# Single substitutions in a nanobody designed against a LysR family regulator

## The starting design

The starting design is a nanobody (VHH) modelled against a DNA-binding transcriptional regulator of the LysR family from Pseudomonadota. The target sequence may represent only one domain of that protein.

Target: MKAPVHLNALRAFEASARHGSSSGAAEELNVTAAAVGQLVRTLEEWLGAPLFHRAATGRTRLVATETALRALPDIRAGLDRLGLGLETLKVGGVRATFQ

Starting design: QVQLQESGGGVVGPGGSLRLACAFSGRTFRIFNAAWFRQTPGEERDFVAAIIWKDGSTSYGDFVEGRFTITRDNAKNTVNLQMNFLKPEDTADYYCAAYVEDSSGSASAYWGQGTQVTVSS

This is the structural model for those sequences.
């Protein structure tokens, strides 16, 4: 199976779902809320389906769709494993060479 | 893991009220957010209400029109949906769902099994 091509968008999606807002996700990811929204839109366009319901009243809120909720555990687990891999690279600290 | 159990459904006349509850049980967990959805036979699930656990902010589906209120109770680990001025079109199975972090730092989505609300004339 090929690796997904939308890794930054998956990060933005998961954080948006967890925070319930683009602004909360943006603060965590150290980017703008507009950038988060654009990443999520790119993912939605690739999928051909929305990942969040519209809020009816009040503040801008993101509520994951049923399909999005069912997918989130696998997406979060994948992101977590990538993070563990990056941690291994950092702890190693050394550019291992076959020399 | 975390289990979600809905309660409070039943049969009520138009204009009546019901209070649904969703109880979380399991080992140590942290709730990011919770929501209620509803489903009528042959239709997709509709968004009813959601609450962000950290700051308590709420969102509602358009059809709610101020009639329902979602609340949380941190001490009891419950999410409640107060439904007032019920209409026949509110007849549905109501499901709670949540995005939750367990003690291992892993996160998952959980769904309850649903509770039926019937509004009959």
């Amino acid at each position: 199976m090929k690796a997904p091509v939308h890794l930054n968008a998956l990060r933005a999606f998961e954080a948006s779902a967890r925070h319930g807002s683009s602004s909360g996700a943006a603060e965590e990811l150290n980017v703008t809320a507009a950038a988060v929204g654009q990443l999520v839109r790119t993912l939605e366009e690739w999928l051909g389906a929305p990942l969040f319901h519209r809020a009816a009243t009040g503040r801008t809120r993101l509520v994951a769709t049923e399909t999005a909720l069912r997918a989130l555990p696998d997406i979060r687990a994948g992101l977590d494993r990538l993070g563990l891999g990056l941690e291994t690279l950092k702890v190693g600290g050394v550019r291992a060479t076959f020399q | 893991q975390v289990q979600l159990q809905e309660s409070g459904g039943g049969v009520v006349g138009p204009g009546g009220s019901l209070r649904l509850a969703c109880a979380f049980s399991g080992r140590t967990f942290r709730i990011f957010n919770a929501a209620w959805f509803r489903q009528t036979p042959g239709e997709e699930r509709d968004f009813v209400a959601a609450i962000i656990w950290k700051d308590g902010s709420t969102s509602y589906g358009d059809f709610v029109e101020g009639r329902f209120t979602i609340t949380r109770d941190n001490a009891k680990n419950t999410v409640n949906l107060q439904m007032n001025f019920l209409k026949p079109e509110d007849t549905a199975d109501y499901y709670c769902a949540a995005y939750v972090e367990d003690s291992s730092g892993s996160a998952s989505a959980y769904w309850g099994q649903g509770t039926q609300v019937t509004v009959s004339s």

Residues are numbered sequentially along each chain, not by an antibody scheme. The binder's CDR1 meets the target helix bearing Ala17 and Arg18, CDR2 lies against loop residues Gly20, Arg61 and Val63, and CDR3 spans the helical surface from Glu14 to Arg76. Framework residues add contacts with the target's His53, Val63, Glu66 and Leu69.

All structures and effects described here come from computation, not experiment. Each design makes one substitution in the template, meaning the best design up to that point, and is compared with it.

## Phe32Met

Phe32, in the binder's CDR1, rests against target Arg18. Adding Phe32Met to the binder is predicted to make binding much weaker. No reliable pose emerges, and the template is retained. A flexible methionine probably cannot replace the flat ring as a surface for the arginine.

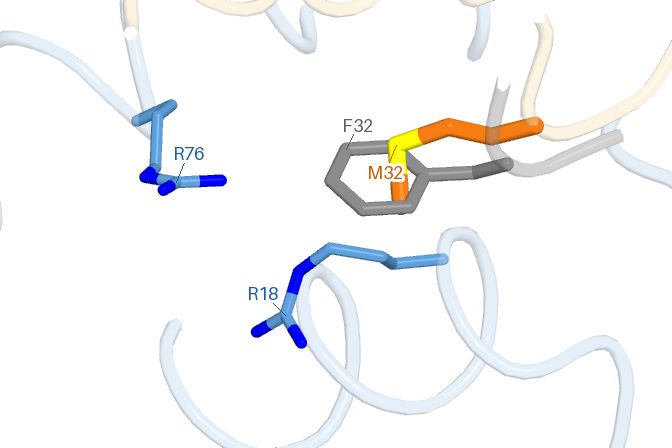
Phe32Met near target Arg18 and Arg76, with the old side chain gray, the new one orange and target residues blue. Each close-up shows one of several predicted models, with close polar atoms joined by dashes; only those that persist from model to model count as bonds in the text.

## Tyr99Asn

Tyr99, in CDR3, hydrogen-bonds to target Glu14 and packs against Glu14, Arg18 and Leu72. The predicted effect of Tyr99Asn on target engagement is a large reduction. The design has no dependable pose and is dropped. Asparagine can form hydrogen bonds, but likely lacks the reach and packing surface needed here.

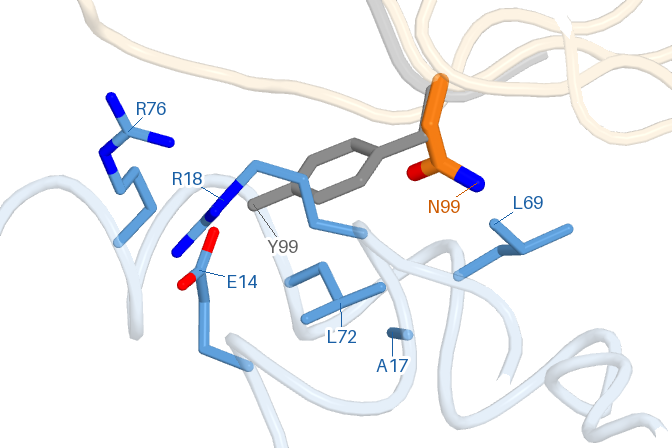
Tyr99Asn, overlaid on the template's pose, with target Glu14, Arg18 and Leu72.

## Gly105Ile

Consider Gly105Ile, at a CDR3 position whose backbone hydrogen-bonds to target Arg76. Relative to the template, predicted affinity is lowered, so glycine stays. The hydrogen bond disappears, and isoleucine only grazes target Asp80. The loop may need glycine's conformational freedom to present its backbone to the arginine.

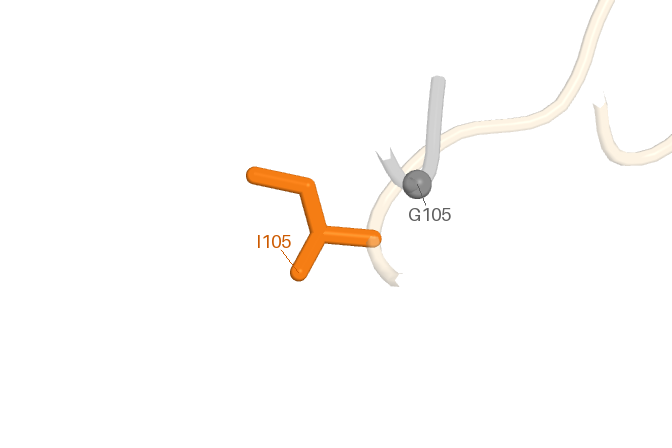
Gly105Ile, with no target residue close enough to be drawn.

## Phe32Leu

Leucine now replaces the CDR1 ring that lies on target Arg18. Predicted binding by the Phe32Leu design trails far behind that of the template, which is kept. As with methionine, no convincing complex forms, suggesting that hydrophobicity alone is insufficient. An aromatic face can offer arginine stacking and cation–π interactions that aliphatic side chains cannot.

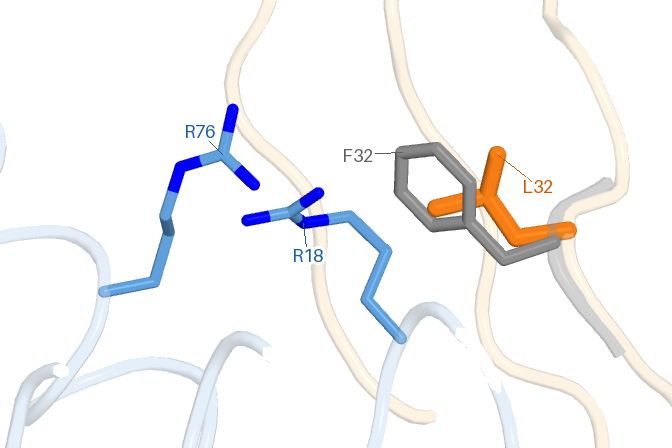
Phe32Leu, overlaid on the template's pose, with target Arg18 and Arg76.

## Gly105Asp

Gly105Asp puts a negative charge on the CDR3 residue whose backbone binds target Arg76. As far as predicted binding goes, the substitution is detrimental, and it is not kept. Aspartate merely brushes target Arg76 and Asp80, with neither a salt bridge nor the original hydrogen bond. That both isoleucine and aspartate lose this bond points to backbone geometry as the constraint.

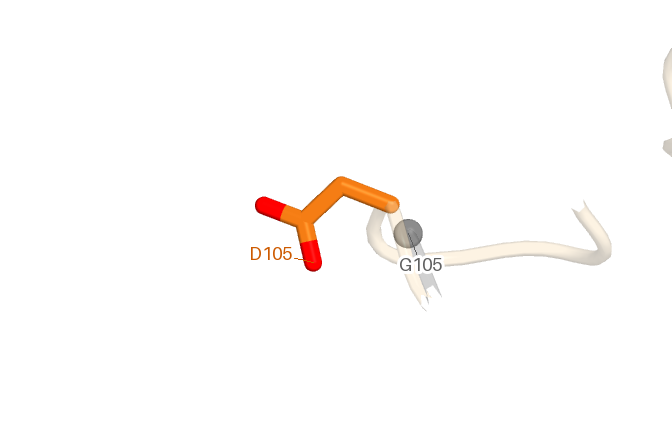
Gly105Asp, with no target residue close enough to be drawn.

## Ser59Ile

Ser59, in CDR2, makes only glancing contact with target Arg61 and Val63. Adding Ser59Ile should leave predicted binding about the same, and the template stands. The binder adopts a different pose, with isoleucine against target Leu69 and Pro73. This nonpolar patch suits isoleucine, but the shift means the result says little about position 59 in the original pose.

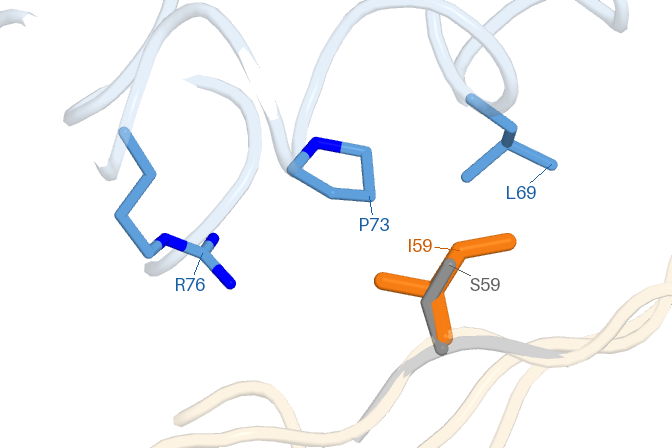
Ser59Ile, with the template overlaid on the new pose, near target Leu69, Pro73 and Arg76.

## Ala107Gln

Ala107, in CDR3, packs against target Arg76. The computed effect of Ala107Gln on target engagement is a sharp decline. No credible pose is found, so alanine remains. The longer, polar glutamine may crowd a site where CDR3 lies close to the target.

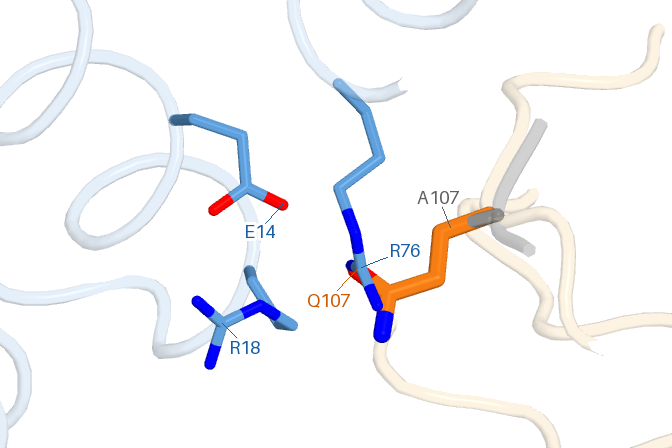
Ala107Gln, overlaid on the template's pose, with target Glu14, Arg18 and Arg76.

## Ala109Thr

Consider Ala109Thr, where CDR3 sits on target Leu69 and Pro73. Relative to the template, predicted affinity is raised, and this design becomes the new template. Threonine keeps both packing contacts and adds a hydrogen bond to the Leu69 backbone. Its small, hydroxyl-bearing side chain appears to supply a polar anchor without disturbing the fit.

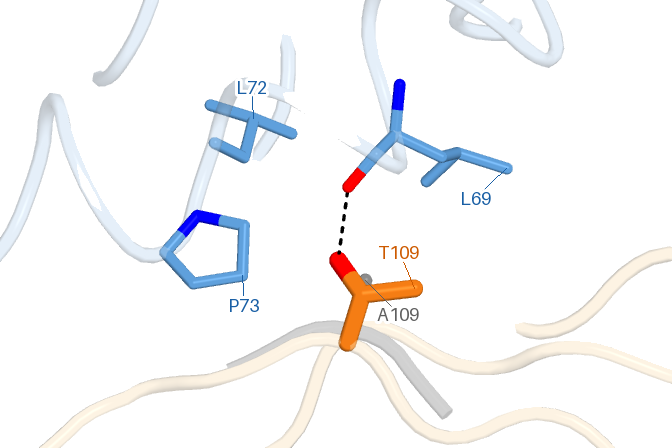
Ala109Thr beside target Leu69, Leu72 and Pro73.

## Asn33Gln

In the current template, Asn33 of CDR1 hydrogen-bonds to the backbone of target Ala17. Predicted binding by the Asn33Gln design surpasses that of the template, and the substitution is carried forward alongside Ala109Thr. Glutamine keeps the Ala17 bond and also reaches the backbone of target Leu62 and Ala64. Its extra methylene likely lets the amide bridge helix and loop. Elsewhere, binder Ser59 and Tyr99 gain packing on target Val63 and Ala17, respectively, while binder Trp111 loses it on Leu69.

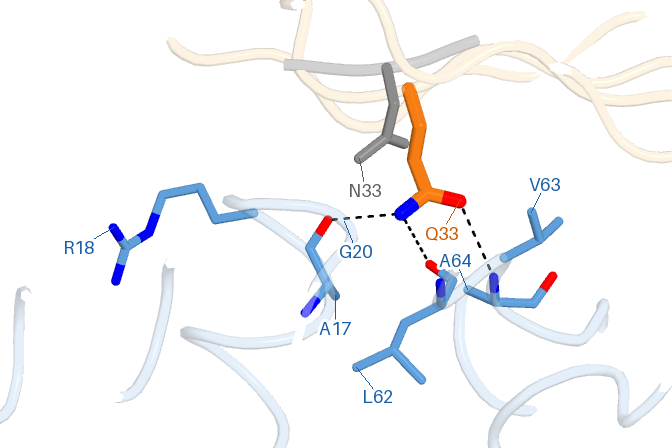
Asn33Gln among target Ala17, Arg18, Leu62, Val63 and Ala64.

## Tyr99Val

Binder Tyr99 now lies against target Ala17, Arg18 and Leu72 while still hydrogen-bonding to Glu14. For predicted binding, Tyr99Val is strongly detrimental. The design lacks a trustworthy pose and is set aside. Neither a small polar nor a small nonpolar residue serves here, which suggests that tyrosine's size, ring or hydroxyl matters, though these designs do not separate the three.

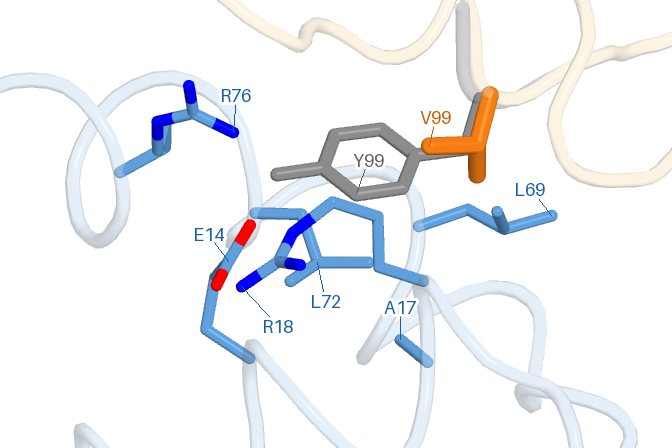
Tyr99Val, overlaid on the template's pose, with target Glu14, Ala17, Arg18 and Leu72.

## Phe32Tyr

Phe32Tyr adds a hydroxyl to the CDR1 ring resting on target Arg18. This is expected to make no real difference to binding, and phenylalanine is retained. Tyrosine preserves the Arg18 contact, and binder Asp55 regains a salt bridge with target Arg61 that the starting design had. Set against methionine and leucine, the result supports the aromatic ring as the important feature.

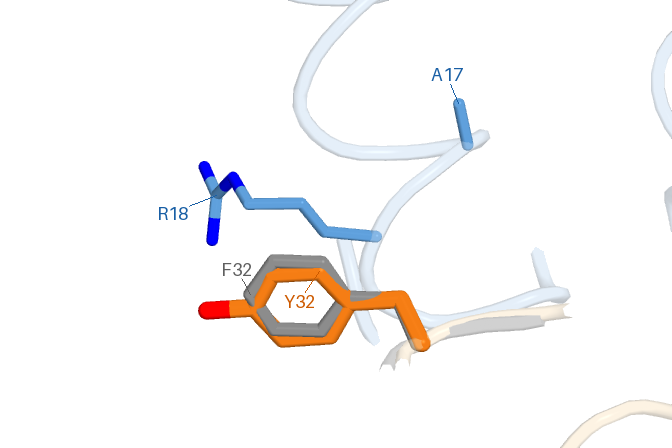
Phe32Tyr beside target Ala17 and Arg18.

## Ile52Gly

Ile52, in CDR2, packs against target Gly20 and Val63. The predicted effect of Ile52Gly on target engagement is a reduction, so isoleucine stays. Glycine loses that packing and only skims target Arg61. Binder Gln33 gives up its bonds to Leu62 and Ala64 and binds Arg61 instead. Binder Asp55 forms a salt bridge with that arginine, and Ser57 trades packing on it for a hydrogen bond. These polar contacts apparently do not make up for the lost packing and backbone bonds.

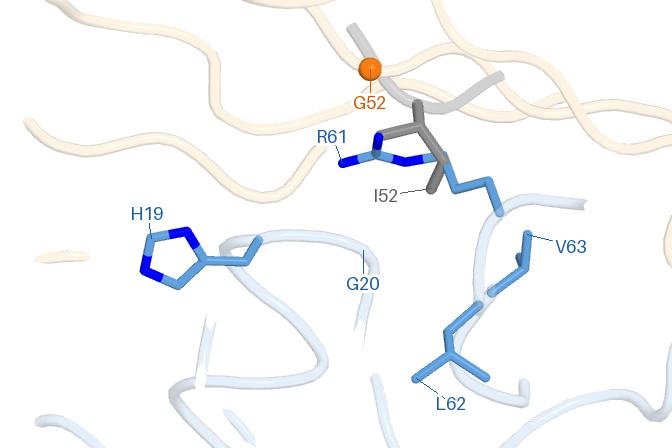
Ile52Gly near target Gly20, Arg61, Leu62 and Val63.

## Thr109Ser

Consider Thr109Ser, which removes a methyl group from the CDR3 residue that packs on target Leu69 and Pro73 and bonds to the Leu69 backbone. Predicted affinity is neither appreciably raised nor lowered, and threonine remains. Serine keeps the hydrogen bond and the Pro73 contact but loses packing on Leu69, while binder Asp55 and Ser57 gain polar contacts with target Arg61. The hydroxyl seems to matter more than the methyl, although those distant gains could mask a small cost.

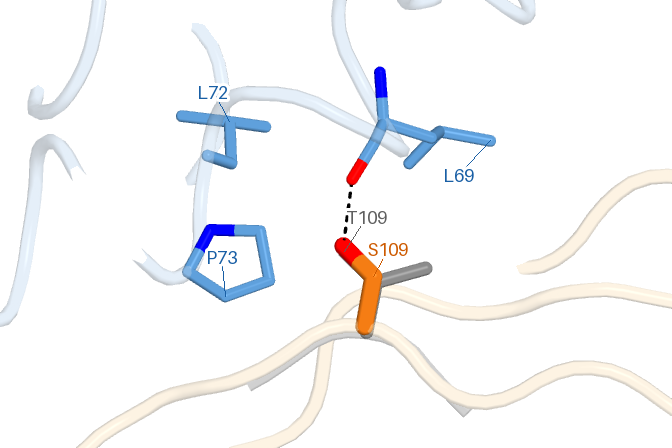
Thr109Ser beside target Leu69, Leu72 and Pro73.

## Ser57Tyr

Ser57, in CDR2, lies against target Arg61. Modelled binding by the Ser57Tyr design falls short of that of the template, which is kept. The binder moves to another pose, placing tyrosine on target Leu69 and Arg70. The ring may be too bulky for the original site, but the contacts alone do not establish the cause.

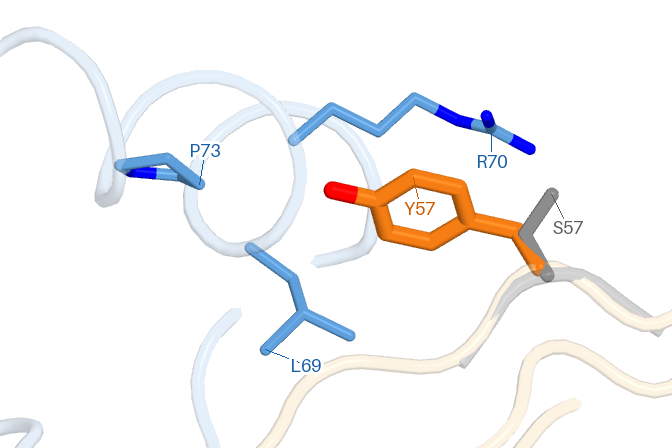
Ser57Tyr, with the template overlaid on the new pose, near target Leu69, Arg70 and Pro73.

## Thr58Val

Thr58, in CDR2, has only marginal contact with target Arg61. As far as predicted binding goes, Thr58Val is neutral, and it is not adopted. Valine makes no consistent contact with the target. Exchanging a hydroxyl for a methyl probably matters little at this peripheral position.

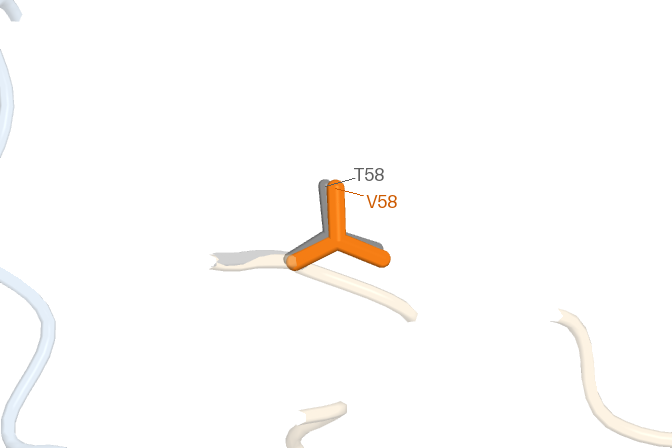
Thr58Val, with no target residue close enough to be drawn.

## Ser57Asn

Ser57Asn places an amide at the CDR2 position resting on target Arg61. Adding it is predicted to leave binding essentially unchanged, so serine is retained. Asparagine keeps the packing and hydrogen-bonds to Arg61, while binder Lys54 gains a hydrogen bond to target His19. A compact polar residue seems to fit where tyrosine does not, and the added bonds may gain little because they compete with water.

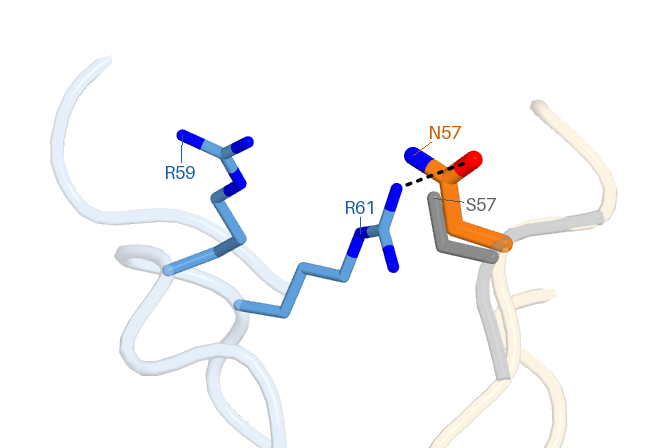
Ser57Asn beside target Arg59 and Arg61.

## The best design and what the target favors

The best design carries Asn33Gln and Ala109Thr. It is predicted to bind far better than the starting design, and its interface is modelled with confidence.

Final design: QVQLQESGGGVVGPGGSLRLACAFSGRTFRIFQAAWFRQTPGEERDFVAAIIWKDGSTSYGDFVEGRFTITRDNAKNTVNLQMNFLKPEDTADYYCAAYVEDSSGSASTYWGQGTQVTVSS

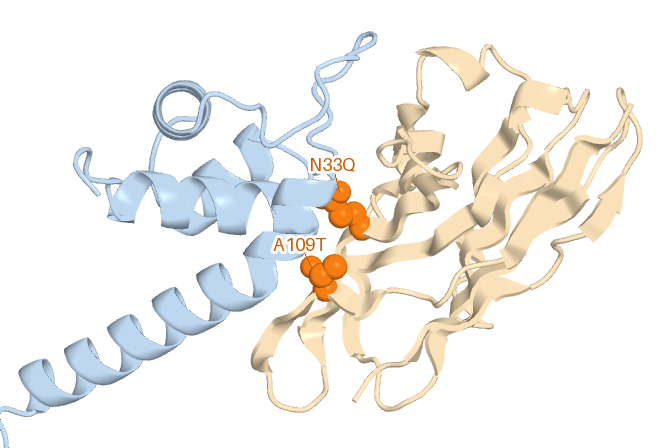
The final complex, with the target pale blue, the binder pale orange and the side chains of Gln33 and Thr109 as orange spheres.

The predictions favor aromatic binder residues around target Arg18: phenylalanine or tyrosine at position 32, and tyrosine at 99, where it also reaches target Glu14 and Leu72. Both gains coincide with new hydrogen bonds to the target's backbone. These call for glutamine at 33, linking Ala17 to Leu62 and Ala64, and threonine or serine at 109, bonding to Leu69.

Near target Arg76, the models prefer glycine at binder position 105 and the small alanine at 107. In CDR2, they favor keeping isoleucine's nonpolar bulk at 52, against target Gly20 and Val63, and a compact polar residue at 57. Binder framework residues Phe37, Arg45, Phe47 and Trp111 complete the modelled interface, along with a salt bridge from binder Glu101 to target Arg76, but none of these positions is tested.

The predictions argue against removing the rings at 32 or 99, enlarging 105 or 107, emptying 52, or placing tyrosine at 57. Extra polar contacts with target Arg61 bring no evident benefit in these models.